# Substitutions in an antibody Fv modelled against a Lacticaseibacillus NAD(P)H-binding protein

Target: MANILIIGANGQIARLVRSRLLAETPVHLTLYLRRAKRLQQINPRRECVVEADVLDYQALYEAMAGVDVVYANLNGPFAVLAPTIARAMVAAGVARLVYVTHLAPEEADAMPAALKPRIHCTLIDPSRVQQPTGALPEAPQHFGNLAATRRYVADLVVQTIVNPGPNSYSSLGISKLDPDTTRPGN

Starting Fv: VH: EVQLVESGGGLVQPGGSLRLSCAASGFTFSNSLIHWVRQAPGKGLEWVASISLRYGMTSYADSVKGRFTISADTSKNTAYLQMNSLRAEDTAVYYCARSPGPDYYSDTPIRAMEYWGQGTLVTVSS VL: DIQMTQSPSSLSASVGDRVTITCRASQSIDSNLAWYQQKPGKAPKLLIYSASTLQSGVPSRFSGSRSGTDFTLTISSLQPEDFATYYCQQTKGLPRTFGQGTKVEIK

Here is the predicted structure of the unmutated complex.
């Protein structure tokens, strides 16, 4: 059975991902967050909770024992948080990372070069998600509709977790932000 | 018009095998969960197995794990239940049922078994 | 596993009666509860999902409600075609579990 570590487990997208994983897949979840009291309705047969800061390297490393995929959904700066997560993953022997964040352009190179070959990362920026070319359900037409966008991103995250195929990379992944195929607008 | 049509039921000896089919139409098969649910004579409903076609994941009741395999062929809009090492307690009507996958525009997702077939009888005679 | 305990196991009622069926979850499932109707010799039919949302085409005399882990199916005025067995099902997760059923007999 696959074991998934969710870092930032009470985020709006992370809650949708958790709900879908529990309802539609047999995976086990480790829910990693600072304020565990905000989590609702824990099923102890499917889930365990680690209350710690993502910058607590020792806690993070220990939480990765037996983990197959790390899913991070964090508001903090990618350049600070991602290297810490990646170092813990390499030390624990976990290679797969799905990372949801708003990525500043200068942060694209923030993952240390020594870690990139060891981590298969898919990076998803919800503000840049666009209509897929056929492999996924149609993206919402209105990115200003935050609820529909969160549901779409959650579906994409679940698919990436359970099927590492088309969206997985050997280093820093590219989500729906792959080369802009310019369209006339409509 | 939604249709789910089961086939492949019949009489089989203990230890035998059967493969059930569930032919589907009238909904987006690839954005679906397909379930097998059985009902022993005079008894209630028992979930057997599910396949999420959206996520490519299967799940099984403990009573059938290791003996039954759920699968699907999306080119034929058909789900299957391969039943091996059959036992007398597997005697039941087997229904296939469908739940929809994600709908990004709905605040009230249907996670229930929305459509059901009419069932196929499997009898395992000792 | 999430166990669904349904009561009563059977009941008899007259046309026009208000009928109430109860289902209790062994742990919190939020509103992740469905109700099904099954007539003799037929497949189950979805009546209600998300505890209280009527499926399309289901008569308005059917309603569902939730109080904590207790769920209720109500038929406000029983009709002759409502003779059936009713099942609840939790839709929160795996394993997928049903209540034992309630047989409603028309006097």
């Amino acid at each position: 059975m696959a074991n998934i570590l969710i870092i930032g487990a009470n985020g709006q997208i992370a809650r949708l991902v958790r709900s879908r994983l529990l309802a539609e897949t047999p995976v086990h979840l480790t829910l990693y967050l600072r304020r565990a009291k905000r989590l609702q309705q824990i099923n102890p047969r499917r889930e365990c909770v680690v209350e710690a800061d993502v910058l607590d390297y020792q806690a993070l490393y220990e939480a990765m024992a037996g983990v197959d995929v790390v899913y991070a959904n964090l508001n903090g700066p990618f350049a600070v948080l991602a290297p810490t997560i990646a170092r813990a993953m390499v030390a624990a022997g976990v290679a797969r990372l799905v990372y949801v964040t708003h990525l500043a352009p200068e942060e694209a190179d923030a993952m240390p070069a020594a870690l990139k070959p060891r981590i298969h990362c898919t990076l998803i920026d919800p503000s840049r998600v666009q209509q897929p070319t056929g492999a996924l359900p149609e993206a919402p037409q209105h990115f200003g509709n935050l609820a529909a966008t969160r549901r779409y991103v959650a579906d994409l995250v679940v698919q990436t977790i359970v099927n590492p195929g088309p969206n997985s990379y050997s280093s820093l992944g590219i989500s729906k932000l792959d080369p802009d195929t310019t369209r006339p607008g409509n | 018009e939604v249709q789910l049509v089961e086939s492949g039921g019949g009489l089989v000896q203990p230890g035998g095998s059967l493969r059930l089919s569930c032919a589907a139409s009238g909904f987006t098969f690839s954005n679906s969960l397909i379930h097998w649910v059985r009902q022993a004579p005079g008894k209630g409903l028992e979930w057997v197995a599910s396949i999420s076609l959206r996520y490519g994941m299967t799940s099984y009741a403990d009573s059938v794990k290791g003996r039954f395999t759920i699968s699907a062929d999306t080119s034929k809009n058909t789900a299957y239940l391969q039943m091996n090492s059959l036992r007398a307690e597997d005697t039941a009507v087997y229904y296939c049922a469908r739940s929809p996958g994600p709908d990004y525009y709905s605040d009230t997702p249907i996670r229930a078994m929305e459509y059901w077939g009419q069932g196929t009888l499997v009898t395992v005679s000792s | 596993d999430i166990q669904m305990t349904q009561s009563p196991s059977s009941l008899s009622a007259s046309v026009g009666d208000r009928v109430t069926i109860t289902c209790r979850a062994s742990q919190s499932i939020d509103s992740n509860l469905a109700w099904y109707q099954q007539k003799p010799g037929k497949a189950p039919k979805l009546l209600i999902y998300s505890a209280s949302t009527l499926q399309s085409g289901v008569p308005s005399r059917f309603s569902g409600s939730r109080s904590g882990t207790d769920f209720t199916l109500t038929i406000s005025s029983l009709q002759p075609e409502d003779f059936a067995t009713y099942y609840c099902q939790q839709t929160k997760g795996l394993p997928r579990t049903f209540g034992q059923g309630t047989k409603v007999e028309i006097k």

The site comprised helical residues around R20–E24 and R151–V162, together with nearby loops. Numbering is sequential along each chain; Fv residues are labelled VH or VL, and unlabelled residues belong to the target. All structures were predicted, and all outcomes were computed from them rather than measured. Each candidate was built on the baseline, the best design so far.

## VH Y55→N and M57→N

With VH Y55→N and M57→N, binding was expected to fall sharply, and no reliable complex emerged. In CDR-H2, VH Y55 had packed against E24, V158 and Q159 and hydrogen-bonded to D155, while VH M57 lay against T25, P26 and V162. Short, polar asparagines probably could not cover this partly hydrophobic surface.

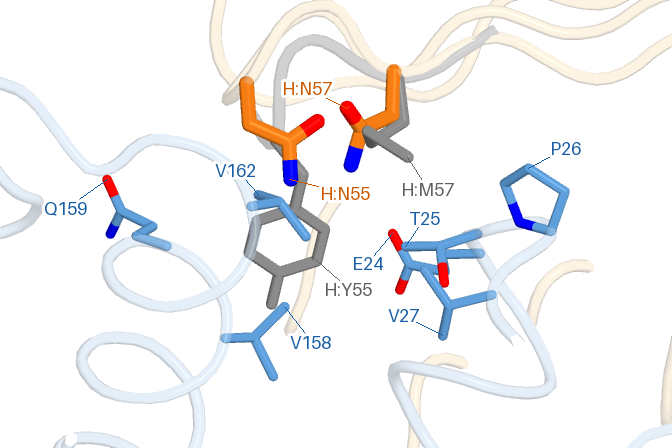
VH Y55→N and M57→N overlaid on the baseline pose near P26, V158 and V162, with old side chains gray, new ones orange and target residues blue. These views use one predicted model apiece and draw its polar contacts as dashes; a bond that most other predictions lack is treated as absent in the text.

## VH S52→N, VH Y105→R and VL L94→F

Modelling suggested that these three substitutions enhanced recognition, and they entered the baseline. VH N52 hydrogen-bonded to the side chain and backbone of E24, which serine had only grazed. In CDR-L3, VL F94 exchanged leucine's packing on T25 and P26 for A23–T25, and its backbone bonded to L22 and R46. VH R105 gave up packing on A148, and the salt bridge from VH D107 to R151 disappeared. The new bonds plausibly outweighed these losses, although no substitution was isolated.

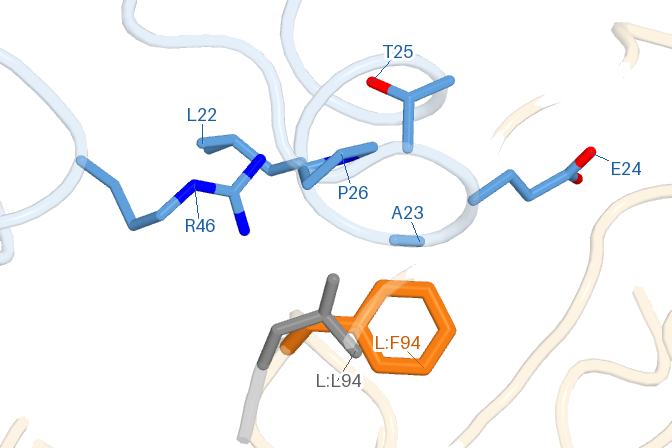
VL L94→F beside L22–P26 and R46.

## VH L33→D, VH D107→Y and VL F94→K

This combination was a large predicted loss for binding and gave no dependable pose. VH D107 had scarcely touched R151, whereas VH L33 had packed on E24 and VL F94 on A23–T25. Aspartate may have repelled E24, and lysine offered no ring for packing.

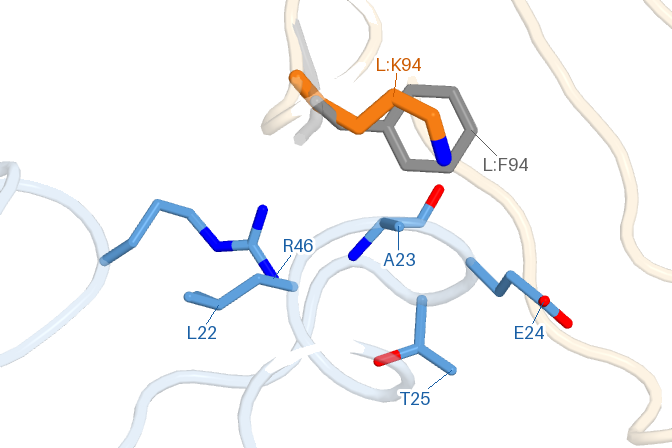
VL F94→K overlaid on the baseline pose near L22–T25 and R46.

## VH Y104→R, R105→K and R111→K

This CDR-H3 variant was annotated as strongly affinity-lowering in the prediction, with its placement uncertain. VH Y104 had packed against R151, Y152 and D155, so arginine there probably brought unwelcome charge near R151. VH R105 had made little contact, but VH R111 had hydrogen-bonded to S19 and packed on A23.

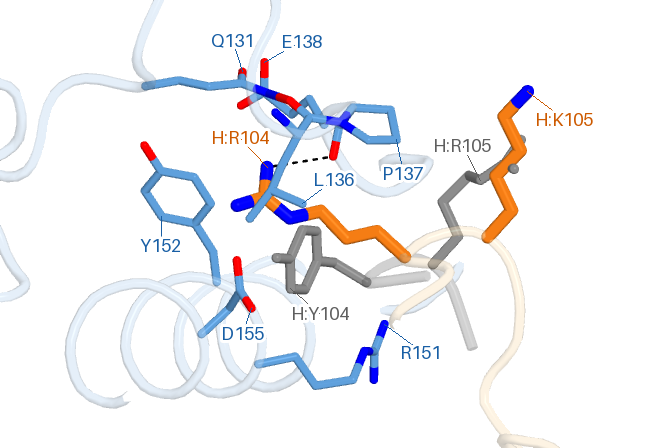
VH Y104→R and R105→K with R151, Y152 and D155.

## VH R54→Y, VH M57→V and VL Q27→R

Binding was expected to drop steeply with these substitutions, and no convincing pose was found. Tyrosine could not reproduce the salt bridge from VH R54 to D155, and valine probably lacked methionine's reach across T25–V27 and V162. VL Q27 had only brushed Q41–N43.

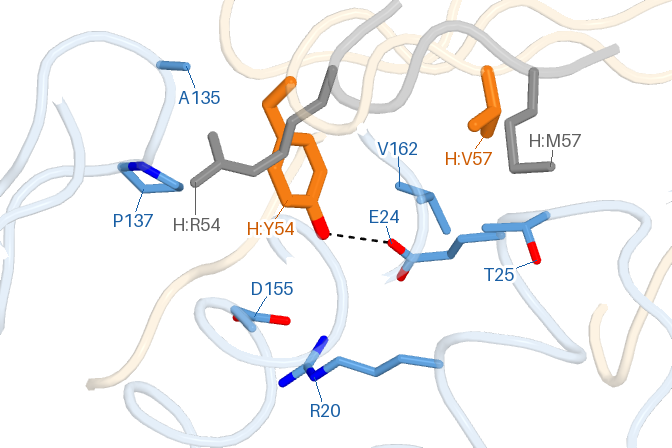
VH M57→V and R54→Y near T25, D155 and V162.

## VH Y104→R, VH R105→Y and VL F94→L

The model suggested that this set greatly hindered recognition, and the pose shifted. VH R104 kept the backbone bond to R151 but packed only on Y152, losing D155. VL L94 retained only T25, while VH position 105 stayed peripheral. Weakened packing at two separate places may have let the Fv slide.

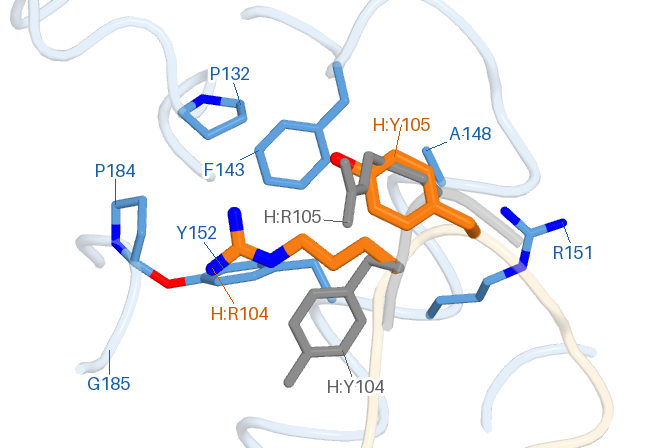
VH Y104→R and R105→Y near A148, R151 and Y152.

## VH L33→D and Y104→H

VH L33→D with Y104→H was a large computed loss for binding. VH D33 made no stable contact, and VH N52 and VH Y55 also lost contacts with E24, consistent with charge repulsion. VH H104 kept Y152 and the backbone bond to R151, but its smaller ring no longer packed on R151 or contacted D155.

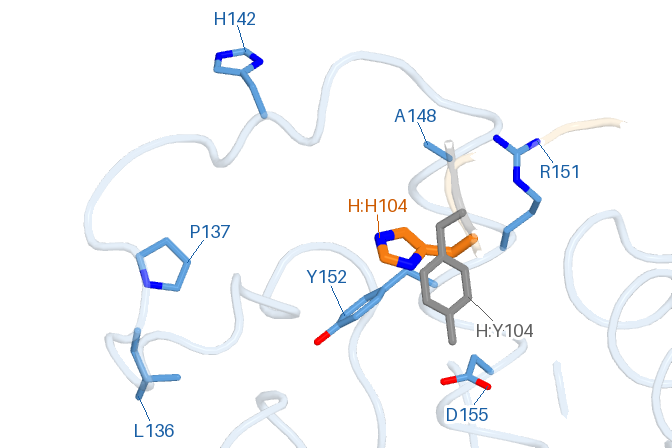
VH Y104→H with R151, Y152 and D155.

## VH M57→T, Y104→R and D107→N

This variant was predicted to be strongly affinity-lowering and could not be placed reliably. It replaced two broadly packed side chains, VH M57 over T25–V27 and VH Y104 against R151 and Y152. These changes probably mattered more than neutralizing the marginal VH D107.

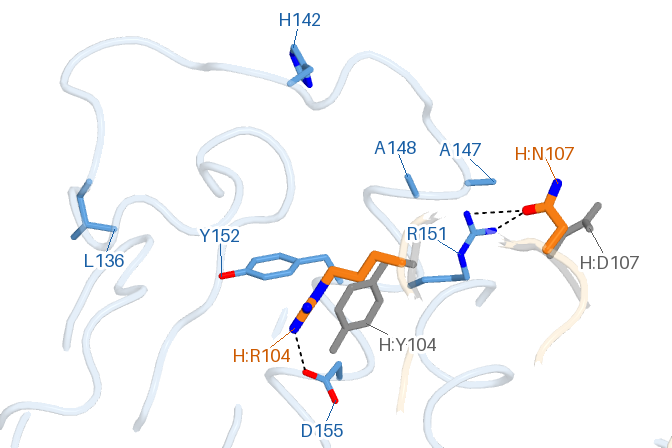
VH Y104→R and D107→N near R151, Y152 and D155.

## VL D30→Q, K92→H and R96→W

With these VL substitutions, binding was expected to decrease. VL Q30 gained packing and a hydrogen bond at Q41, and VL W96 preserved arginine's bond to the A23 backbone. However, VL H92 lost the backbone bond to A23, and VH N52 and VH Y55 lost contacts with E24. The gain at Q41 apparently did not compensate.

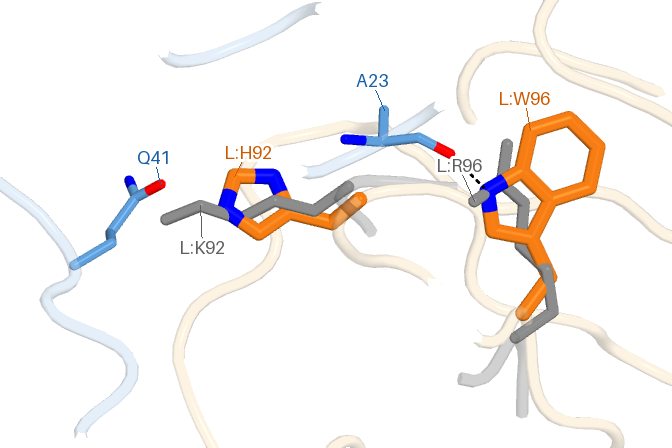
VL K92→H and R96→W with A23 and Q41.

## VH Y104→F, VH S106→V and VL K92→N

Modelling suggested that this set left recognition essentially unchanged, and the baseline was kept. VH F104 lost the hydrogen bond to D155 but retained tyrosine's packing and added F143, implying that the ring mattered more than the hydroxyl. VH V106 kept the backbone bond to R151, and VH D107 regained its salt bridge. VL N92 lost the A23 bond, so that loss alone probably did not explain the preceding result.

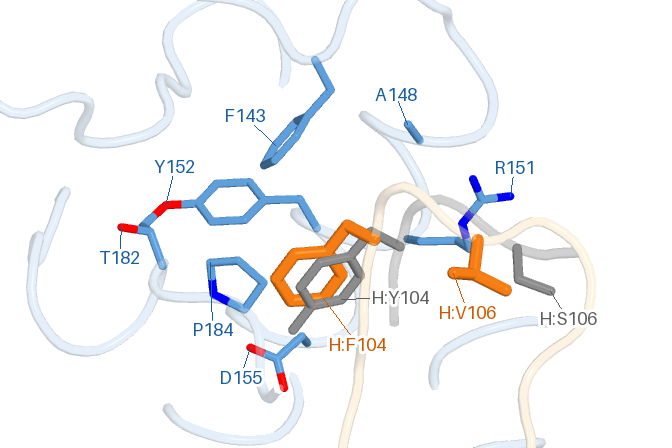
VH Y104→F and S106→V with F143, R151, Y152 and D155.

## VH L33→D, S59→F and Y104→I

These substitutions were a large predicted loss for binding, leaving no trustworthy pose. Acid again replaced the leucine beside E24, and branched isoleucine probably imitated the ring against R151 and Y152 poorly. VH S59 had only skimmed T25 and P26, and the effect of enlarging it was unresolved.

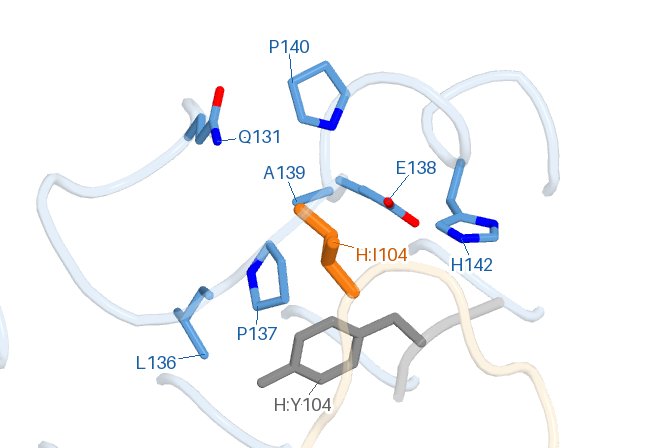
VH Y104→I overlaid on the baseline pose near L136–P140.

## VH S106→R and VL Q55→W

This pair was annotated as affinity-enhancing in the prediction and joined the baseline. VH R106 made the same backbone bond to R151 as serine, and neither VL Q55 nor VL W55 held a target contact, so direct contacts did not explain the gain. CDR-H3 may have settled differently: VH D107 formed a salt bridge with R151, VH P102 packed on D155, and VH Y104 exchanged D155 for P140.

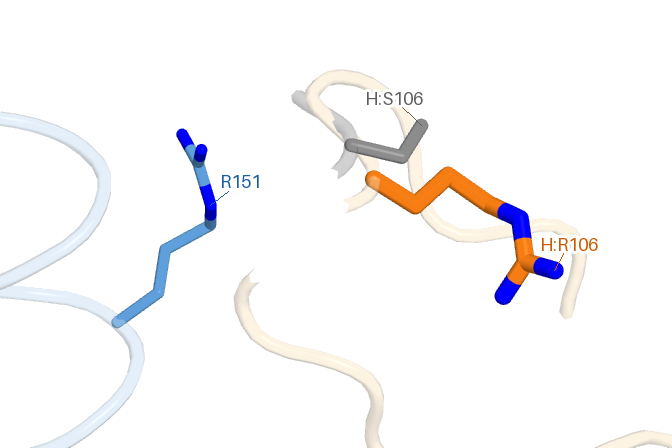
VH S106→R beside R151.

## VL G93→V and R96→L

With VL G93→V and R96→L, binding was expected to decline steeply, and the pose became uncertain. Leucine could not donate the side-chain hydrogen bond to the A23 backbone that arginine and tryptophan had supplied. Branched valine may also have strained CDR-L3, where glycine had lightly touched L22, A23 and R46.

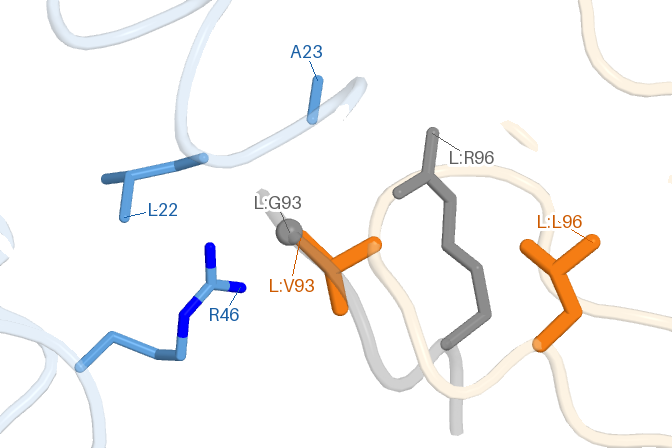
VL G93→V and R96→L near L22, A23 and R46.

## VH D107→P and VL G93→Q

The model suggested that this pair had little effect on recognition, and it was not retained. VH P107 forfeited the salt bridge with R151, while VL Q93 packed on L22 and hydrogen-bonded to N43. These effects may have cancelled; glycine was evidently not essential.

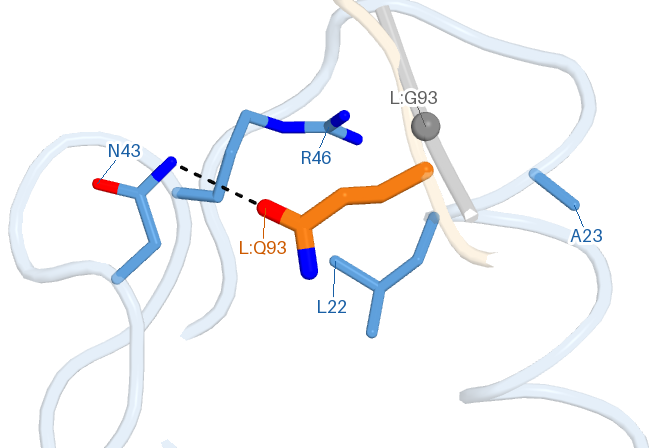
VL G93→Q with L22, A23, N43 and R46.

## VH Y55→F, VL S28→A and VL D30→S

This combination was computed to be binding-neutral and was not adopted. VH F55 lost contact with R20 and the D155 hydrogen bond but still packed on V158, Q159 and V162, again suggesting that the ring mattered most. VL S28→A shifted packing from Q41 to Q40, and VL position 30 remained without steady contact.

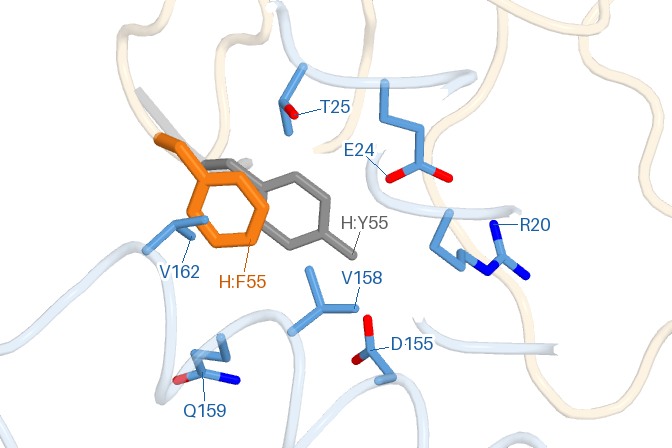
VH Y55→F with D155, V158, Q159 and V162.

## Final design and preferences of the target

The best design carried VH S52→N, Y105→R and S106→R with VL Q55→W and L94→F. Its interface was modelled with confidence, and it was predicted to bind far better than the starting Fv.

Final Fv: VH: EVQLVESGGGLVQPGGSLRLSCAASGFTFSNSLIHWVRQAPGKGLEWVASINLRYGMTSYADSVKGRFTISADTSKNTAYLQMNSLRAEDTAVYYCARSPGPDYRRDTPIRAMEYWGQGTLVTVSS VL: DIQMTQSPSSLSASVGDRVTITCRASQSIDSNLAWYQQKPGKAPKLLIYSASTLWSGVPSRFSGSRSGTDFTLTISSLQPEDFATYYCQQTKGFPRTFGQGTKVEIK

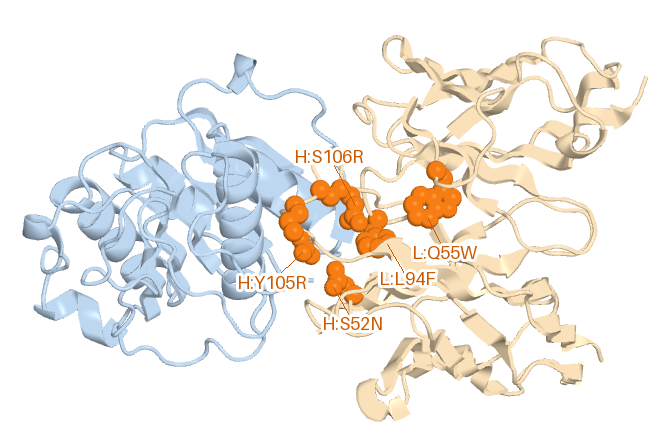
The final complex, with the target pale blue, the Fv pale orange and side chains differing from the start as orange spheres.

Because substitutions came in groups, preferences at single positions were inferred. The predictions favored tyrosine or phenylalanine at VH 55, against V158–V162, and at VH 104, against R151 and Y152. They also favored long, nonpolar methionine at VH 57 and a cation at VH 54 opposite D155. Around L22–T25, the preferred set was leucine at VH 33, hydrogen-bonding asparagine at VH 52, phenylalanine at VL 94 and a hydrogen-bond donor, preferably arginine, at VL 96.

The predictions argued against acid at VH 33 beside E24, shorter side chains at VH 57, and arginine, histidine or isoleucine at VH 104, each of which appeared only in candidates with large computed losses.